A tryptophan on a loop of the target, an MbtH protein from Streptomycetaceae, was the landmark of the binding site. Three more tryptophans, a methionine and a helix bearing both positive and negative charges filled out the surface. The binder was an 86-residue minibinder. Structures and effects alike came from computation, and none was measured by experiment.

Target sequence: MTVEDTRWSVVINDEEQYSIWAAGRDVPVGWRIVRVDGVDVEGSREDCLAHIERVWTDMRPKSLRDRLARRAEAEARQSAARPSAS

Starting design: PEEEQEKNYEQLEKIIEKIEKAVKKYSKKEREELGEEIELMKELLKKIKKKRIYIDEPIIKAALQIKDGDAFLRFVETLLRRLGKQ

This is the structural model for those sequences.
Amino acid sequence: MTVEDTRWSVVINDEEQYSIWAAGRDVPVGWRIVRVDGVDVEGSREDCLAHIERVWTDMRPKSLRDRLARRAEAEARQSAARPSAS
Amino acid sequence: PEEEQEKNYEQLEKIIEKIEKAVKKYSKKEREELGEEIELMKELLKKIKKKRIYIDEPIIKAALQIKDGDAFLRFVETLLRRLGKQ
């Protein structure tokens, strides 16, 4: 009848990775509650997982995405430095 | 490239085994609930392997850096559920 962890929340870290987390428990270091329009995302376990499915579209860690963007920018500079249209 | 993916799948199998071992210390009711979740994780990994869903090694590294045992379990669960939806 009683289920201590029936409500769940969605948490996110600085790498923009997501997890479910039991509602009302202290959020682990490095994670923070996801809010939409200032309202915590909470609900059943499946509701929280469904939310994550919708919003976590690029699973690459943010630090990796940033590194790849810097690499792409450097490659674009190399292409722009070639005498094609300059 | 295929060898790296097999290594990543193997690392996820090892992670699930670690979780399975750690759960043995929990109460009887918690073990039953978590046992069902662990079996779902195993089934998800089988589907991930069968579909050859790509796994970036940095995702696995991020999981392995989580110190809080409950956070580790919930992140791995979330990760497998998200990967299985690709």

That tryptophan, target W56, met F75 and R82 of the binder's fourth helix, which supplied most of the starting contacts. Each variant was made from the working design, meaning the best so far, and compared with it. All substitutions were in the binder.

## Variant 1: T78Y, L83M

T78 lay against target S19 and I52 and hydrogen-bonded to the I20 backbone, while L83, also in helix 4, touched target M59. The short version for this pair: likely much worse binding. No reliable binding arrangement emerged. Tyrosine may have been too large for the threonine's place, though the two substitutions were not separated.

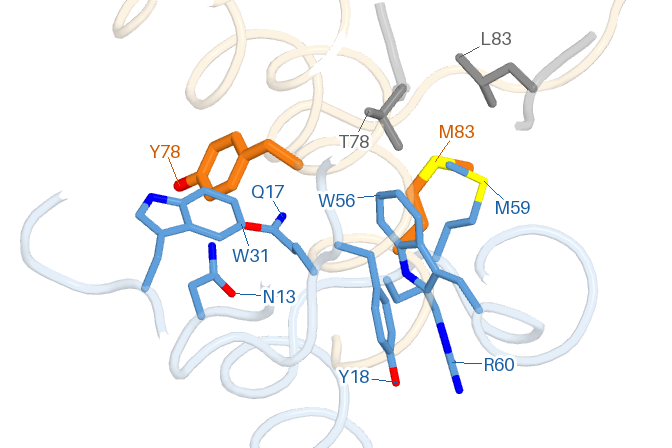
T78Y and L83M overlaid on the earlier design's pose near target Q17, Y18, W56 and M59, with old side chains gray, new ones orange and target residues blue. Only one of the repeated predictions is pictured each time, with dashes for its possible hydrogen bonds; the text goes by what most predictions agree on, which may be fewer bonds.

## Variant 2: Q86R

Q86, the binder's last residue, only grazed target M59. Q86R was predicted to render the binder less potent at binding the target. The arginine found no lasting partner, and packing was lost between binder E37 and target R45 and between binder F75 and target W56. The local contacts did not explain these distant losses.

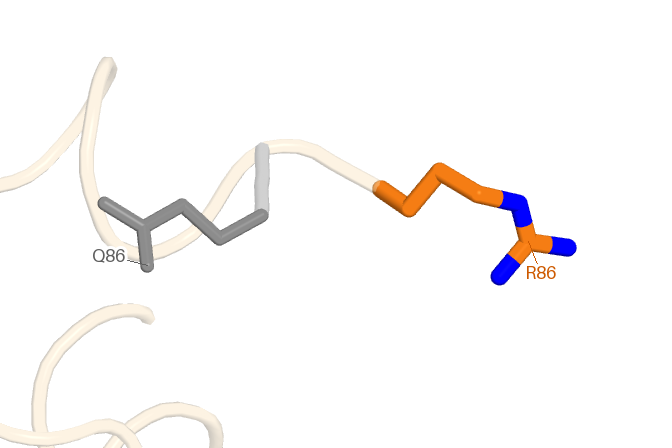
Q86R, with the old binder overlaid on the new pose and no target residue near enough to draw.

## Variant 3: F75Q, E77Q

F75 nestled among target Q17, S19, W31 and W56, with a backbone hydrogen bond to S19. Nearby E77 formed a salt bridge with target R45. The computed effect of this entry was strongly unfavorable for binding. The binder could not be placed with confidence. Trading an aromatic ring between tryptophans for a polar amide was a plausible cause, but the lost charge may also have mattered.

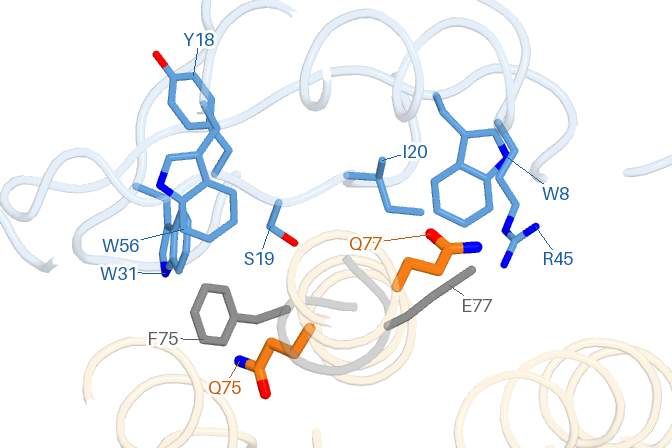
F75Q and E77Q overlaid on the earlier design's pose, with target S19, W31, R45 and W56.

## Variant 4: L79F

L79, in helix 4, brushed target W56 and M59. Within the binder, the L79F change decreased predicted affinity for the target. The ring settled on target M59 and binder I59 reached target P61, but binder F75 left target W56 and binder R81 lost its salt bridge to target E46. The extra bulk probably displaced more useful contacts.

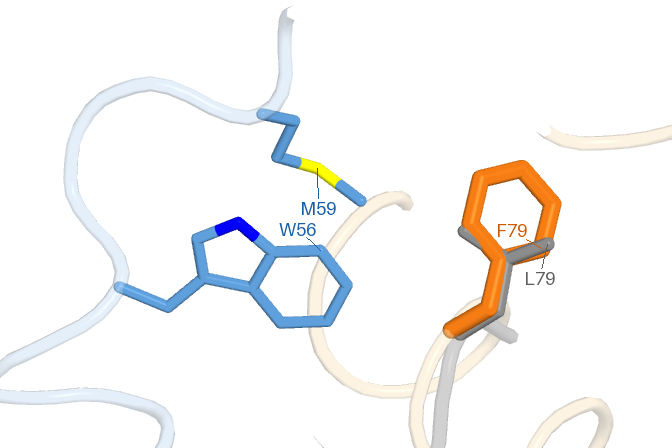
L79F with target W56 and M59.

## Variant 5: D56L, L83M

D56, in a binder loop, scarcely reached target R60 and L64, and L83 rested on target M59. In short, binding was likely worse. L56 held no consistent contact, while M83 kept the leucine's partner. Binder P58 gained target L64 and binder K85 formed a salt bridge with target E53, but binder E37 stopped packing against target R45. These mixed changes gave no clear explanation.

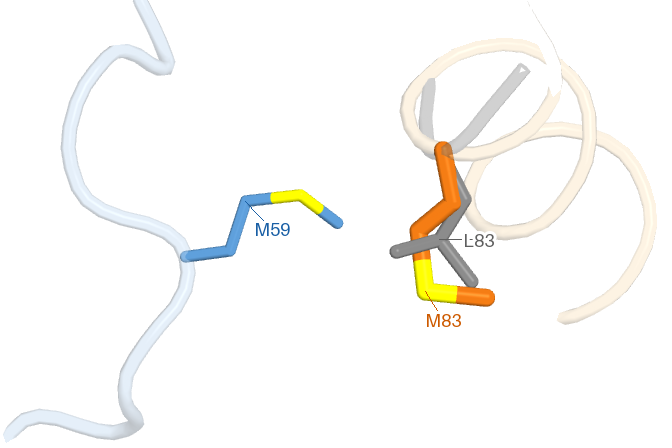
L83M with target M59.

## Variant 6: R82G

R82 hydrogen-bonded to the backbone of target W56 and T57 and lay along W56 and M59. In the model, R82G rendered the binder far less potent at binding the target. No dependable complex was found. Glycine removed the side chain and also tends to destabilize helices, and either could have been responsible.

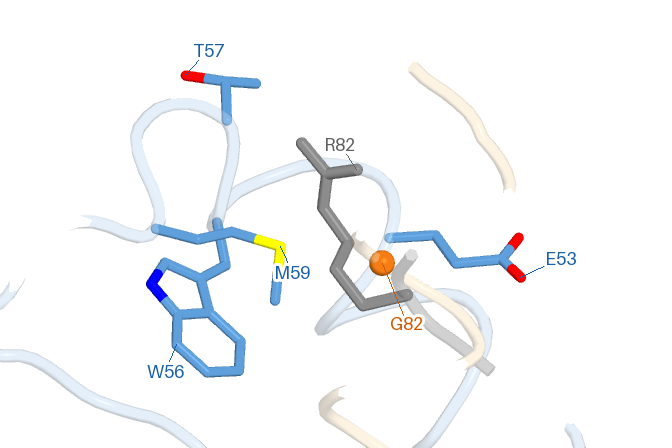
R82G with target E53, W56, T57 and M59.

## Variant 7: R82M

Methionine replaced the same arginine, which had joined packing with hydrogen bonds at the target's W56 loop. For entry R82M, the predicted effect was unfavorable for binding. M82 touched target I52, E53, W56 and M59, and binder K85 gained a salt bridge to target E53. Broader packing apparently could not make up for the missing hydrogen bonds.

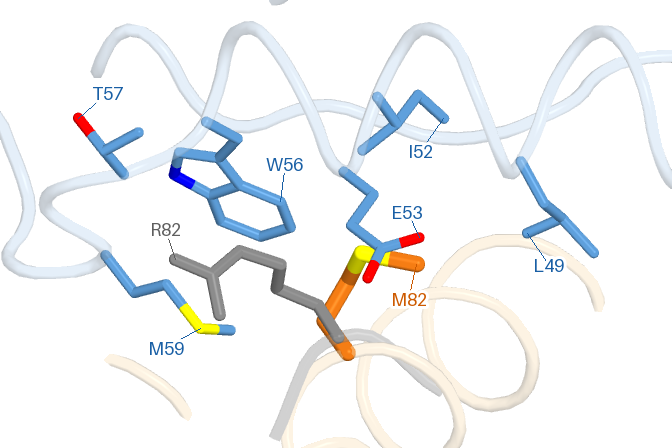
R82M with target I52, E53, W56, T57 and M59.

## Variant 8: A71M

A71, early in helix 4, sat against target W21 and P28. The A71M change increased the binder's computed affinity for the target. Methionine kept both partners and extended to target W31. Binder D70 also gained packing with target R25, while binder I59 lost target M59. The flexible, nonpolar chain probably filled space that alanine had left open. A71M joined the working design.

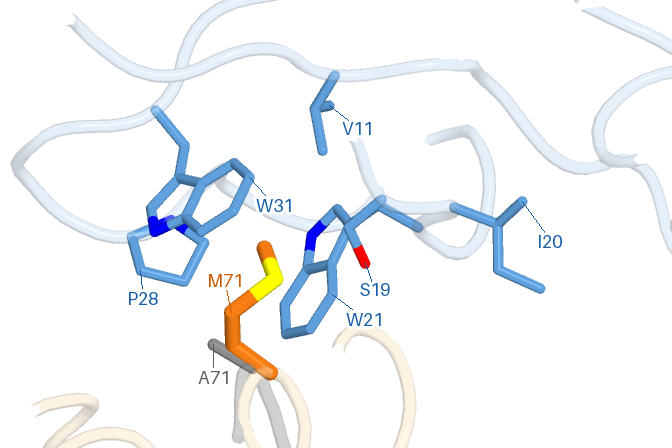
A71M with target W21, P28 and W31.

## Variant 9: L79Y

In the new working design, L79 made only glancing contact with target M59. The short version for L79Y: likely worse binding. Tyrosine pressed against that methionine, but binder D70 lost its packing with target R25, binder R82 lost its bond to target T57, and binder R81 came near the like-charged target R45. As with phenylalanine, a ring here seemed to unsettle the wider interface.

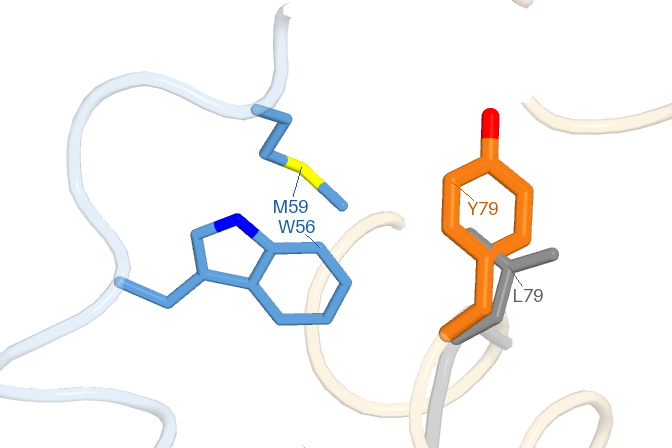
L79Y with target W56 and M59.

## Variant 10: D68F, L83V

D68, in the loop before helix 4, touched target P28, and L83 touched target M59. Together, the substitutions were expected to render the binder much less potent at binding. Its position on the target became uncertain. The ring may have crowded the loop, or the shorter, beta-branched valine may have suited the helix poorly.

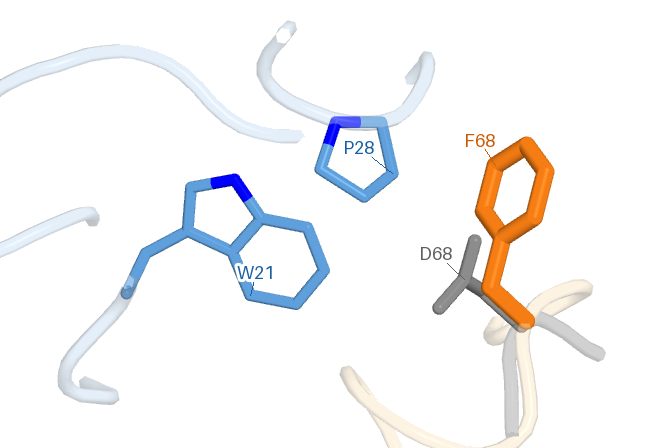
D68F with target W21 and P28.

## Variant 11: R74E, R81L

In helix 4, R74 lay across target W8, I20 and W21, made a backbone hydrogen bond to S19 and sat near the like-charged R45. R81 formed a salt bridge with target E46 and touched L49. This entry's modelled effect was unfavorable for binding. E74 gained a salt bridge to target R45 but lost I20, while L81 kept target L49 but lost E46. The new charge pair apparently did not repay these losses, though neither substitution was tested alone.

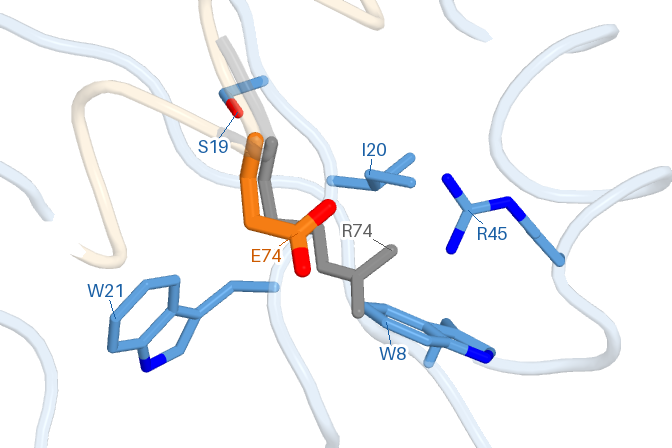
R74E with target W8, S19, I20, W21 and R45.

## Variant 12: R82F

R82 still bonded to the backbone of target W56 and T57 and leaned on W56 and M59. Within the binder, the R82F change sharply decreased predicted affinity. The ring contacted target I52, E53, W56 and M59, as methionine had, and likewise made no hydrogen bonds. Their absence probably hurt, and a rigid ring may have been harder to accommodate.

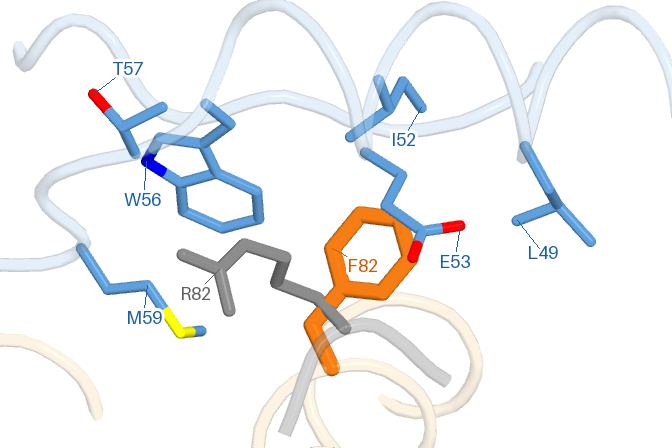
R82F with target I52, E53, W56, T57 and M59.

## Variant 13: M71F, F75G

M71 contacted target W21, P28 and W31, and F75 contacted target Q17, S19, W31 and W56. Put briefly, binding was likely far worse. The model yielded no trustworthy placement. Glycine would have emptied the space between the tryptophans and loosened the helix, although the new ring at binder position 71 could also have contributed.

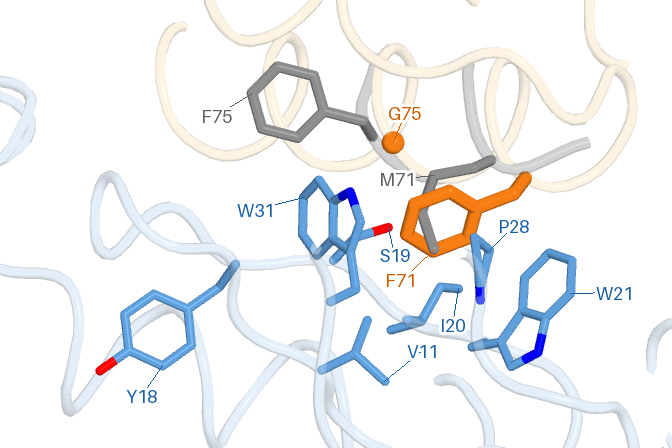
M71F and F75G with target S19, W21, P28 and W31.

## Variant 14: M71W

This substitution altered only the methionine lying against target W21, P28 and W31. M71W was predicted to render the binder far less potent at binding the target. No convincing complex resulted. Since alanine had been tolerated and methionine favored, tryptophan was probably too broad and rigid for the space.

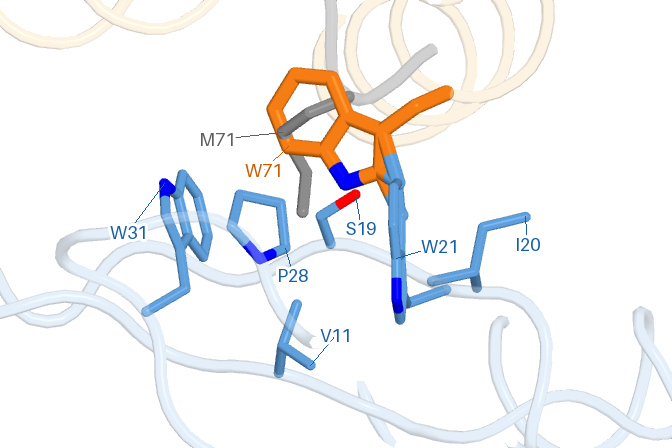
M71W with target V11, W21, P28 and W31.

## Variant 15: A62S, E77Y

A62, in helix 3, just skimmed target Q17, and E77 held its salt bridge with target R45. The computed effect of this entry was favorable for binding. S62 hydrogen-bonded to target Q17, and Y77 lay against target I20 and R45. Binder T78 lost a contact with target L49, and binder R82 lost its bond to target T57. The serine's hydroxyl, the tyrosine's broad surface or both presumably outweighed those losses. Both substitutions entered the working design.

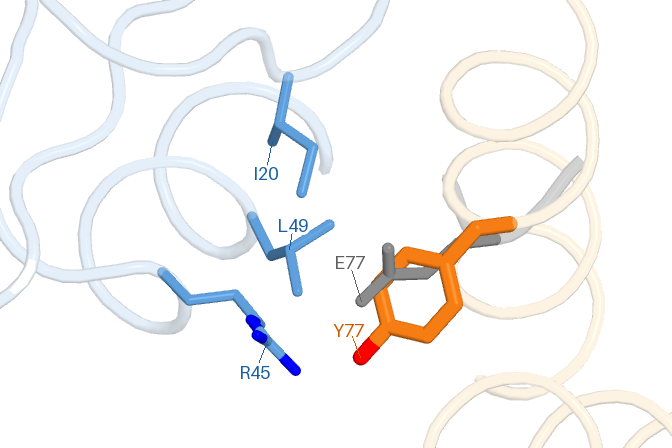
E77Y with target I20, R45 and L49.

## Variant 16: D68H, R82K

D68 touched target P28, while R82 bonded to the target's W56 backbone and rested on W56 and M59. The two changes left predicted affinity about the same. H68 added target W21, and K82 kept the arginine's contacts and added a salt bridge to target E53. Lysine, also a hydrogen-bond donor, may have stood in for arginine, or the two effects may have cancelled. Neither was carried forward.

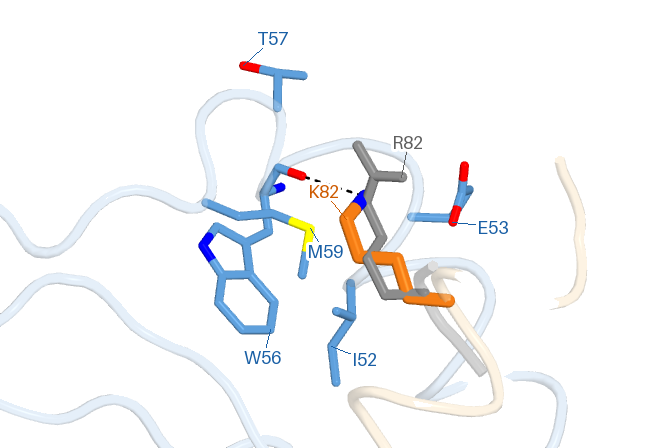
R82K with target E53, W56 and M59.

## Variant 17: E37Q, R82K

E37, in helix 2, lay against target R45 in a salt bridge, and R82 engaged target W56 and M59. The short version for this pair: likely worse binding. Q37 hardly reached target R45, whereas K82 kept its packing and bonded to the backbone of target E53 and W56. The lost salt bridge seemed the likelier cause, although D68H could previously have masked a cost of lysine.

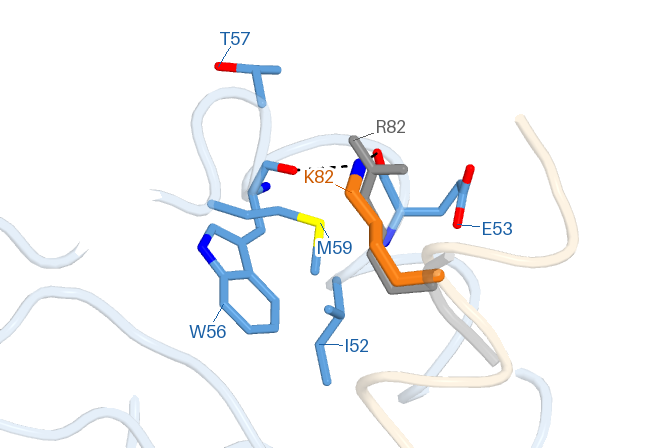
R82K with target I52, E53, W56 and M59.

## The resulting design

The best design was variant 15, which carried A62S, A71M and E77Y. It was predicted to bind far better than the starting design, and its interface was modelled with confidence.

Final design: PEEEQEKNYEQLEKIIEKIEKAVKKYSKKEREELGEEIELMKELLKKIKKKRIYIDEPIIKSALQIKDGDMFLRFVYTLLRRLGKQ

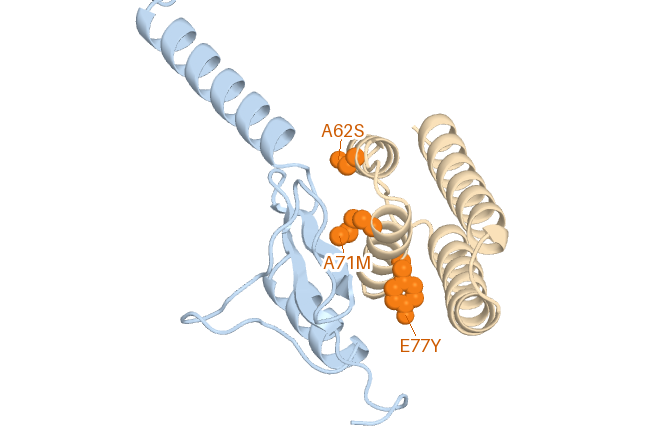
The whole final complex, with the target pale blue, the binder pale orange and side chains that differ from the start as orange spheres.

The predictions favored a binder whose fourth helix carried the interface. They preferred a flexible, nonpolar methionine at binder position 71, against target W21, P28 and W31. At binder position 82 they favored a long, positive side chain able to hydrogen-bond to the target's W56 backbone, meaning arginine or possibly lysine.

Evidence from paired substitutions was less direct. It supported keeping the binder's aromatic F75 between target W31 and W56, its small, polar T78 by the target's I20 backbone, and its L83 on target M59. It also supported binder R74 across target W8, I20 and W21, and salt bridges from binder E37 to target R45 and from binder R81 to target E46. Binder S62 and Y77 were favored together, offering a hydroxyl to target Q17 and a ring to target I20 and R45.

The predictions disfavored aromatic rings at binder positions 79 and 82, tryptophan at 71, arginine at 86, and every tested side chain at 82 that could not donate a hydrogen bond. Extra packing at binder positions 79 and 82 did not appear to repay the polar contacts lost along with it.